Fitting an antibody to a Uma2 family endonuclease

A surface that mixes charged, polar and oily side chains sets a binder a difficult chemical problem. Covering the oily groups is rewarding, but each polar group stripped of water along the way needs a new partner. The site studied here, on a Uma2 family endonuclease from Cyanophyceae, is such a surface, with arginines, a glutamate and several amides lying among leucines and a phenylalanine.

The target sequence is: MLLIEVADSTLLSDRQIKAQIYARADIADYWILDVNRREVLVFREPTPDGYRQLNTQPVNAAIAPLAFPNIPIPLTQLLLQSVG

The starting binder is an antibody Fv with this sequence: VH: DVQLQESGPSLVKPSQTLSLTCSVTGDSITLASWSWIRKFPGNRLEYMGYVALSGSTYYNPSLKSRISITRDTSKNQYYLDLNSVTTEDTATYYCANLNQEYWGQGTLVTVSA VL: DIVLTQSPATLSVTPGNSVSLSCRASQSVQLYLHWYQQKSHESPRLLIKAARQSMSGIPSRFSGSGSGTDFTLSINSVETEDFGMYFCQQDFTDPITFGGGTKLEIK

A model of the two together, with the target as the first chain:
């Protein structure tokens, strides 16, 4: 299951809390679109203590969901939907 | 290409306000969040704070209410004001974007009587 | 505040040899640990983000590892342009903090 969220807050605690909740819920693929940093945080490998994998991607990258590894999604398409 | 340039006085007297400007070129200041970082003699770095996309600010508690970060979107600039300085505020001051990929060159500010 | 302790404070190396720089956090920062290089008279340069992710344009001889409290920056086959200061930085929790640095110098 892929979960994508838009973050317009710069509070570090917000991304920690949500990432911990979703890791404990066993969400295998979690993306945060961080509008202030203009990047996407990709969390994978959930454990009860948090995600074991974190990668950041610039807004001009394309990322394949874990469930569809051959289908990269351009992040600019997600930002066009998400940016308010 | 994004470029940042600090400007302001190199010498400030104790008890005065240290005021610096960061001029940003190659991107609009309204499309990102911007920070101030300083490096003390002896290579200790301190994250001072930032102004977010929304205009909201974060300040390091170590600076209490002495710090103010503001921006002027019409000039594509953002600013640091540090009140009531002492000689312990002598440092090289850097502007940088929030994720610290782009840094200015830094400007040395000496606080001395 | 999360304290980042870097060791050694100074590391002397002959070019061509490999080194490891240590950063230890006073409490877990998970993967929110970043590495910077700063050469004389230059601003800091981001090398490694999120413990292990090399930034675009960074030579492949630089790599990061670790999670939680213990982190390592490895430089395989050090080159003369690699000498300078190296800092770790965490943004797991406010305030953002930096390590005290490791100076990499020619032996």

Both the structures and the binding outcomes described here come from computation, not from measurement. Binder residues are marked HC for the heavy chain or LC for the light chain, and unmarked residues belong to the target. Numbering runs sequentially along each chain and follows no antibody scheme. Each mutant is made from the running best and compared with it.

In the starting model, the heavy chain meets target loops at Thr10, Asn36 and Arg37. The light chain spans a helix bearing Leu12, Arg15 and Gln16 and a strand running from Gln53 to Thr56. Salt bridges join LC Asp91 to Arg15 and LC Lys49 to Glu39.

1. Would the LC Ala50Val mutant be a stronger or a weaker candidate for binding the target? Stronger, the prediction says. In CDR-L2, LC Ala50 rests against target Leu54. Valine keeps that contact and also reaches Thr56 on the same strand. Its added methyl groups probably cover more nonpolar surface without bringing in a polar group that needs a partner. This mutant becomes the running best.

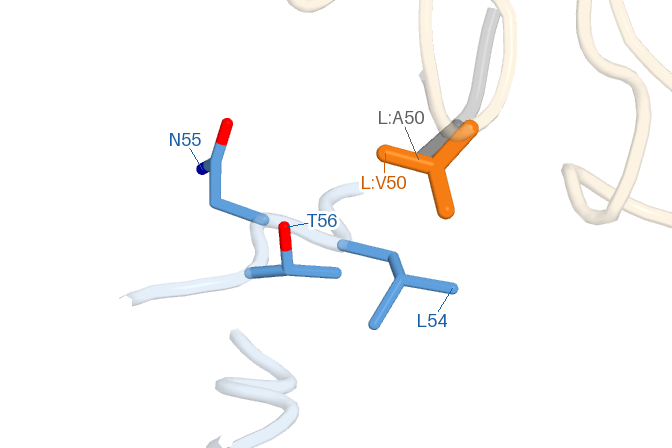
LC Ala50Val beside target Leu54, Asn55 and Thr56, with the old side chain in gray, the new one in orange and the target's residues in blue. These views use one predicted model apiece and draw its polar contacts as dashes; the discussion ignores those that don't recur across predictions.

2. Is complex formation favoured or disfavoured by LC Asp94Glu? Neither; it is predicted to be about the same. This CDR-L3 residue lies against target Leu12 with either side chain, and elsewhere LC Tyr32 picks up a contact with Gln16. Glutamate carries the same charge one methylene farther out, and here the extra reach seems to find no new partner. The mutation is not kept.

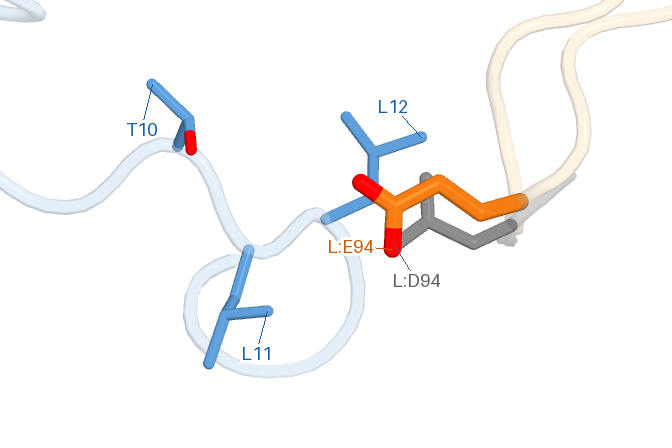
LC Asp94Glu with target Thr10, Leu11 and Leu12.

3. What verdict would you give LC Gln30Pro/Leu31His? Unfavourable; predicted binding falls steeply. In CDR-L1, LC Gln30 only grazes target Gln20, whereas the proline settles against Gln16. LC Leu31 covers Gln53 and Leu54, but the histidine keeps only Leu54. The binder also shifts on the target, so that Arg15 loses its contact with LC Tyr32 and its hydrogen bond from the LC Asp91 backbone, while HC Leu98 leaves Asn36. A polar ring may be a poor substitute for leucine on this strand, though this mutant cannot separate the two mutations. The running best stands.

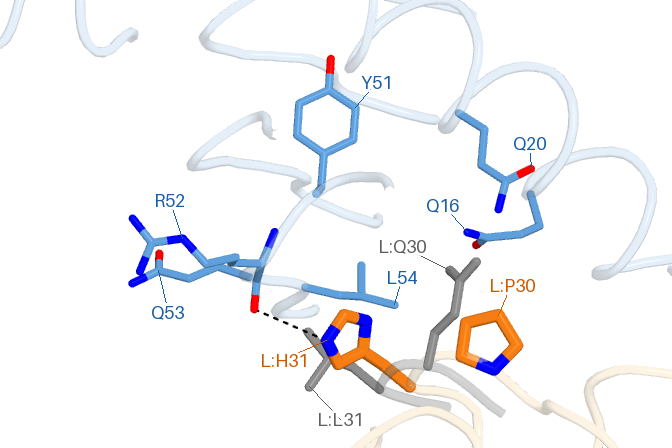
LC Gln30Pro/Leu31His with target Gln16, Gln20 and the stretch from Tyr51 to Leu54.

4. Gain, loss or no change from HC Ser33Gly/LC Thr93Val/LC Asp94Lys? A large predicted loss. Beforehand, HC Ser33 in CDR-H1 touches target Asn36 and hydrogen-bonds to its backbone. In CDR-L3, LC Thr93 skims Leu12 and Gln16, and LC Asp94 lies on Leu12. The mutant cannot be placed reliably on the target, so there are no new contacts to read. Removing the serine hydroxyl could hurt, as could turning an acid into a base near an arginine-bearing site, but neither is tested alone. None of these mutations is kept.

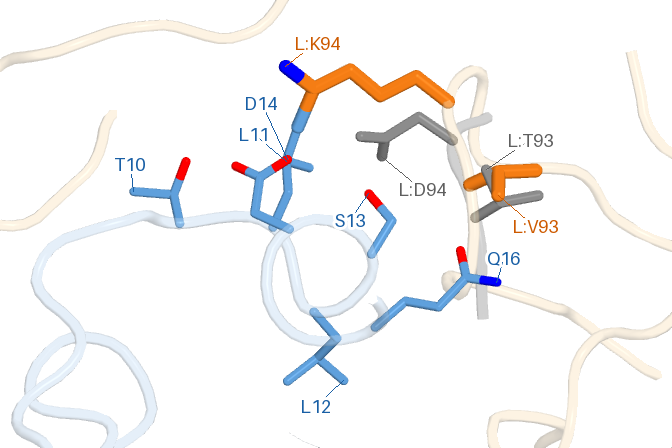
LC Thr93Val/Asp94Lys with target Thr10 through Asp14 and Gln16.

5. Is the interaction likely to be reinforced by HC Ser54Asp/LC Asp94Glu? Yes, it is predicted to be. HC Ser54 in CDR-H2 brushes target Asn36, while the aspartate has no lasting contact with the target. LC Glu94 stays on Leu12, and HC Asn99 gains a hydrogen bond to the Arg37 backbone. Since LC Asp94Glu alone makes little difference in mutant 2, the gain appears to need HC Asp54, by itself or together with the glutamate. Its own contacts do not explain why, although longer-range attraction to the target's arginines is possible. Both mutations enter the running best.

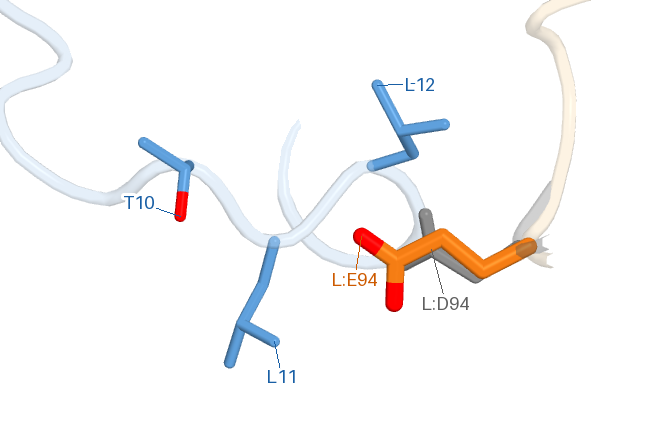
LC Asp94Glu, one of this mutant's mutations, near target Thr10, Leu11 and Leu12.

6. Does HC Leu98Gly improve complementarity at the interface? Yes, modelled binding improves. HC Leu98 in CDR-H3 presses on target Asn36 and Arg37, whereas glycine hardly reaches Arg37. That arginine now forms a salt bridge with LC Asp91, and LC Glu94 gains a contact with Leu11 and a hydrogen bond to the Leu12 backbone. In exchange, HC Ser33 and HC Tyr50 give up hydrogen bonds to the side chains of Asn36 and Thr10, respectively. Removing bulk plausibly gives Arg37 room to approach the light chain's acids, so a residue that makes contacts can still be in the way. The glycine is carried forward.

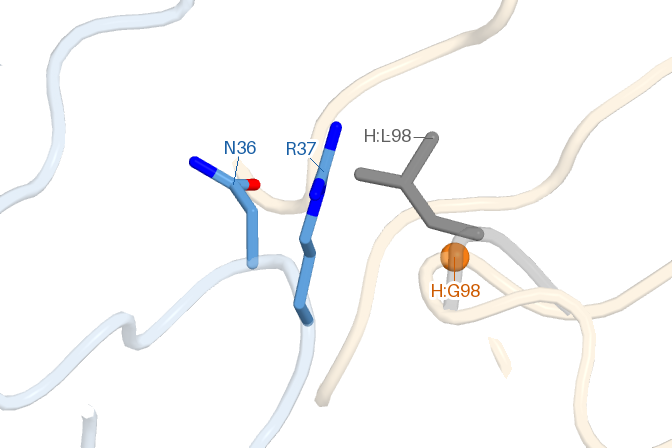
HC Leu98Gly with target Asn36 and Arg37.

7. Would HC Tyr50Thr/LC Gln30Pro/LC Phe92Leu make a stronger or a weaker candidate? Stronger, by prediction. HC Tyr50 in CDR-H2 touches target Thr10 and bonds to its backbone, and the threonine lets go of both interactions. LC Pro30 trades a faint touch on Gln20 for packing against Gln16. In CDR-L3, LC Leu92 keeps the phenylalanine's contact with Gln16 and adds a backbone-to-backbone hydrogen bond with Ser13. Elsewhere, HC Asn99 meets and hydrogen-bonds to Glu39, LC Tyr32 bonds to Gln16 but leaves Phe43, and LC Asp91 loses its bridge to Arg37. A closer fit along the helix may outweigh the losses, but no single mutation can take the credit. Proline is tolerated here, which casts suspicion on the histidine, or on the pairing, in mutant 3. All three mutations join the running best.

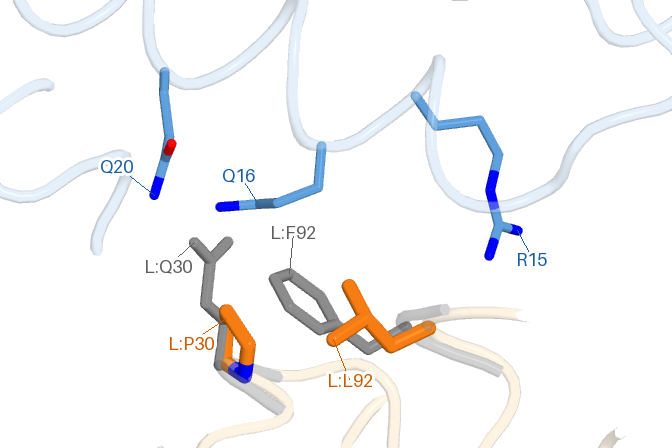
LC Gln30Pro/Phe92Leu with target Arg15, Gln16 and Gln20.

8. Is complex formation favoured or disfavoured by LC Asp91Gly? Strongly disfavoured, in the model. LC Asp91 in CDR-L3 holds target Arg15 through a salt bridge and a hydrogen bond from its own backbone. Glycine has no charge to offer, and its backbone bonds to Gln16 instead. The binder moves, breaking the bonds between HC Ser33 and the Asn36 backbone and parting HC Ala32 from Arg38. New contacts, from HC Leu53 to Asn36 and Arg37 and from LC Pro30 to Gln20, do not compensate. The charge pair probably helps to set the position of the whole antibody, and the aspartate stays.

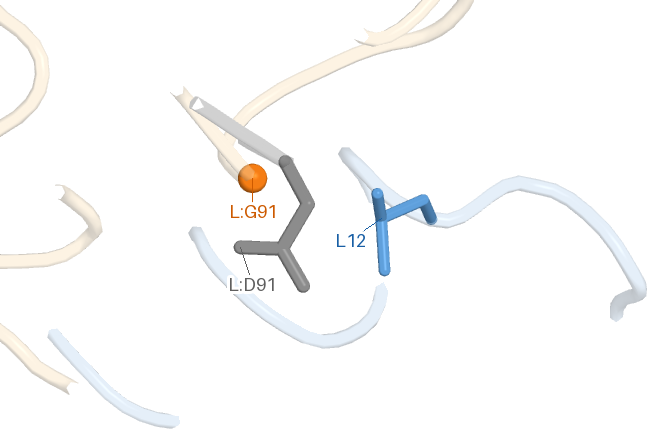
LC Asp91Gly near target Leu12, with the earlier binder superimposed on the mutant's pose.

9. What verdict would you give HC Asn99Gln/LC Leu92Tyr? Unfavourable; computed binding goes down. HC Asn99 in CDR-H3 touches target Arg37 and Glu39 and hydrogen-bonds to the latter, but the longer glutamine retains only Arg37. LC Tyr92 still lies on Gln16, yet lacks the leucine's backbone bond with Ser13. Gln16 also loses its contacts with LC Pro30 and LC Tyr32, which returns to Phe43. Both new side chains are larger, and either may upset the spacing that hydrogen bonds require. Neither is kept.

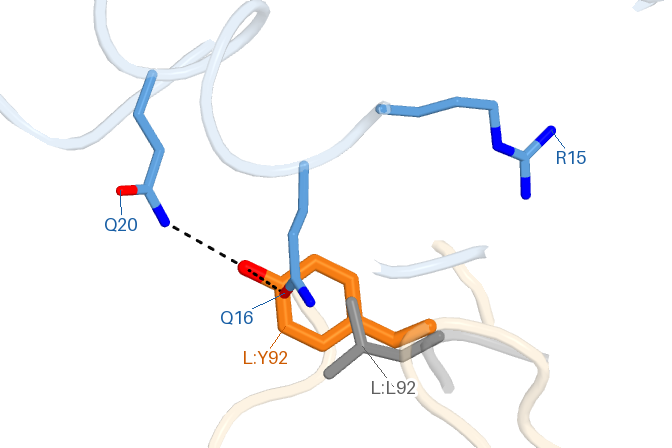
LC Leu92Tyr with target Arg15, Gln16 and Gln20.

10. Gain, loss or no change from LC Arg52Asn? Essentially no change is predicted. LC Arg52 in CDR-L2 hydrogen-bonds to the backbone of the target's own Arg52, while the asparagine makes no persistent contact. That bond seems to be worth little, perhaps because water serves as well, or because holding a flexible arginine still costs about as much as the bond returns. The running best keeps its arginine.

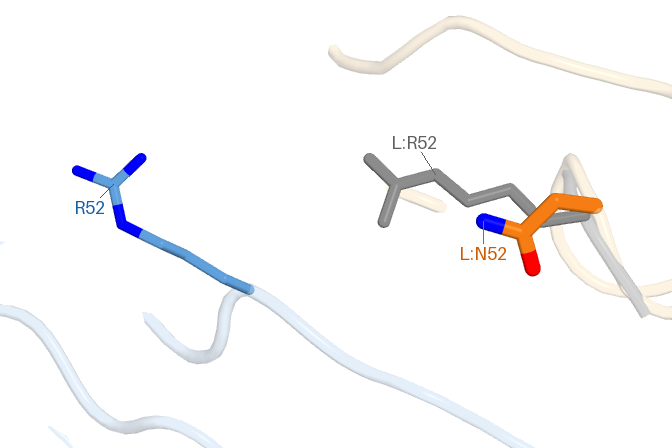
LC Arg52Asn with the target's Arg52.

11. Is the interaction likely to be reinforced by HC Ser33His/LC Pro30Leu/LC Tyr32Thr? No, it is expected to be badly undermined. HC His33 keeps the backbone-to-backbone bond with target Asn36 and adds packing and a hydrogen bond to Arg37, though the bond from the serine hydroxyl is gone. LC Leu30 lies on Gln20 instead of Gln16. In CDR-L1, LC Tyr32 spans Arg15, Gln16 and Leu54 and bonds to Gln16, whereas threonine scarcely reaches Gln16 and Leu54. HC Asn99 also loses its packing with Glu39, and the LC Asp91 backbone releases Arg15. The missing ring is a likely cause, though not an isolated one. The running best is unchanged.

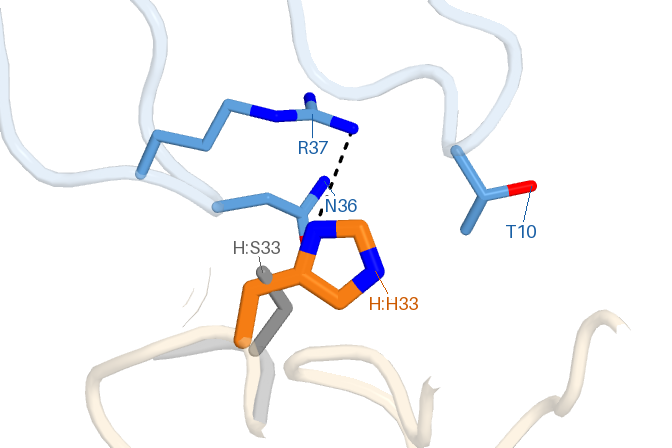
HC Ser33His with target Thr10, Asn36 and Arg37.

12. Does LC Tyr32Phe improve complementarity at the interface? No, predicted binding is about the same. Without the hydroxyl, the hydrogen bond to target Gln16 disappears. The ring still covers Arg15, Gln16 and Leu54, however, and now meets Leu41 and Phe43 too. Either the hydroxyl contributes little or the added nonpolar contact makes up for it. Tyrosine remains in the running best.

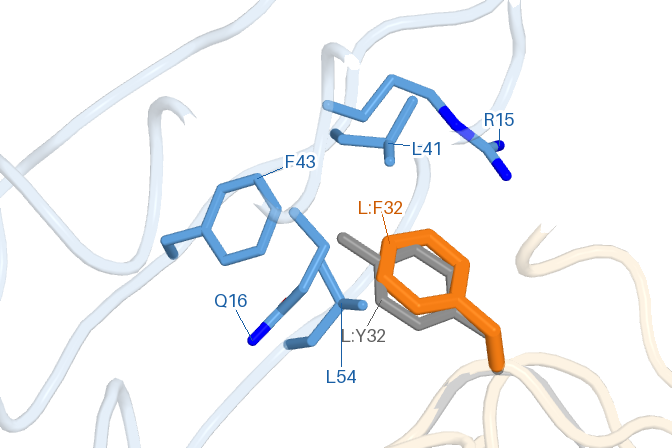
LC Tyr32Phe among target Arg15, Gln16, Leu41, Phe43 and Leu54.

13. Would HC Leu53Asn/LC Arg52Trp/LC Glu94Ser make a stronger or a weaker candidate? Much weaker, according to the computation. In the running best, the backbone of HC Leu53 in CDR-H2 bonds to target Asn36, and LC Arg52 bonds to the backbone of target Arg52. LC Glu94 lies on Leu12, bonds to its backbone and by now forms a salt bridge with Arg37. No trustworthy arrangement emerges for the mutant, so any explanation is tentative. Serine cannot supply that bridge, but the bulky tryptophan or the polar asparagine could also be responsible. All three are left behind.

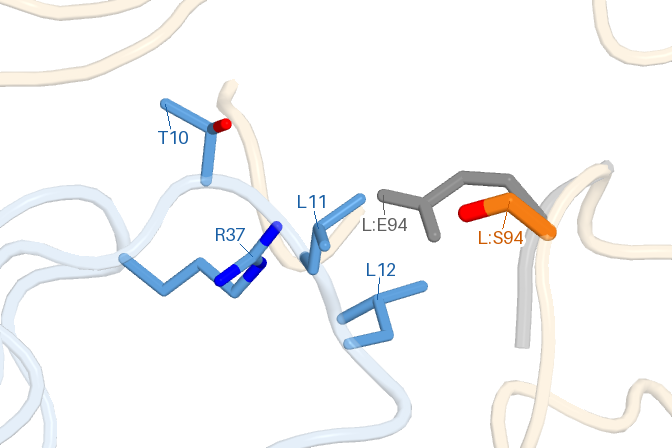
LC Glu94Ser with target Thr10, Leu11, Leu12 and Arg37, the mutant superimposed on the earlier design's pose.

14. Is complex formation favoured or disfavoured by HC Gly98Tyr/LC Tyr32Lys? Heavily disfavoured, the model suggests. Where HC Gly98 only grazes target Arg37, tyrosine leans on it and bonds to the Thr10 backbone. LC Lys32 keeps Leu54, but abandons Arg15 and Gln16 and puts a positive charge close to Arg37. LC Asp91 gains a bridge to Arg37 while losing its backbone bond to Arg15. LC Lys49 adds a bond to Thr56, but HC Asn99 and LC Pro30 no longer pack against Glu39 and Gln16, respectively. Charge repulsion and the lost ring are plausible causes, as is renewed bulk at HC position 98. The running best stands.

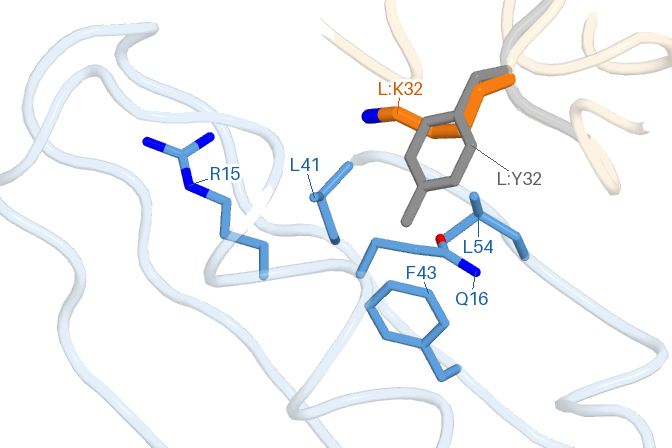
LC Tyr32Lys among target Arg15, Gln16, Leu41, Phe43 and Leu54.

15. What verdict would you give LC Tyr32Ser/Asp91Thr? Very unfavourable; predicted binding drops sharply. LC Tyr32 and LC Asp91 both engage target Arg15, the first with a ring that also covers Gln16 and Leu54, the second with its charge and backbone. The mutant's position on the target is too uncertain to show new contacts. Small hydroxyl side chains presumably replace neither ring nor charge, in keeping with mutants 8, 11 and 14. Neither mutation is adopted.

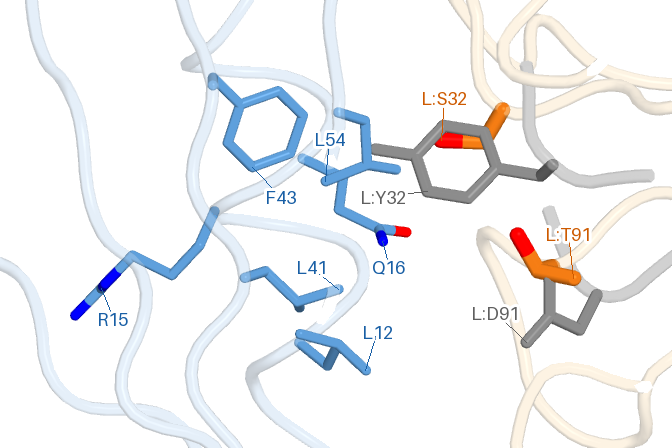
LC Tyr32Ser/Asp91Thr with target Leu12, Arg15, Gln16, Leu41, Phe43 and Leu54.

The overall best is mutant 7, which carries HC Tyr50Thr/Ser54Asp/Leu98Gly and LC Gln30Pro/Ala50Val/Phe92Leu/Asp94Glu. It is predicted to bind far better than the starting design, and its interface is modelled with confidence.

Its sequence is: VH: DVQLQESGPSLVKPSQTLSLTCSVTGDSITLASWSWIRKFPGNRLEYMGTVALDGSTYYNPSLKSRISITRDTSKNQYYLDLNSVTTEDTATYYCANGNQEYWGQGTLVTVSA VL: DIVLTQSPATLSVTPGNSVSLSCRASQSVPLYLHWYQQKSHESPRLLIKVARQSMSGIPSRFSGSGSGTDFTLSINSVETEDFGMYFCQQDLTEPITFGGGTKLEIK

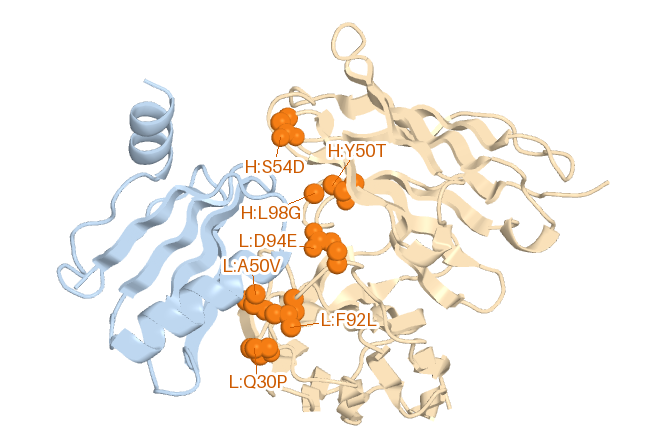
The whole final complex, with the target in pale blue, the binder in pale orange and the side chains that differ from the start as orange spheres.

What does this target want from a binder? The predictions favour acids facing its arginines, most clearly LC Asp91 at Arg15 and, on weaker evidence, LC Glu94 at Arg37. They favour an aromatic ring at LC position 32, either tyrosine or phenylalanine, to link the helix with Leu54. Aliphatic side chains surround it, with LC Leu31 and LC Val50 on the strand and LC Pro30 and LC Leu92 on Gln16, although only the valine is tested alone. In the heavy chain, the favoured model has Ser33 bonding to the target's Asn36 backbone and Gly98 leaving room beside target Arg37, while HC Asn99 shares Glu39 with LC Lys49.

The predictions argue against removing the acid at LC position 91 or restoring leucine at HC position 98. Less directly, because these changes come in combinations, they discourage a small or basic residue at LC position 32, histidine at LC position 31, loss of the acid at LC position 94, and enlarging HC Asn99 and LC Leu92 together. The hydrogen bonds from LC Arg52 and the LC Tyr32 hydroxyl appear dispensable, so the priority is to keep the ring and the charge around Arg15.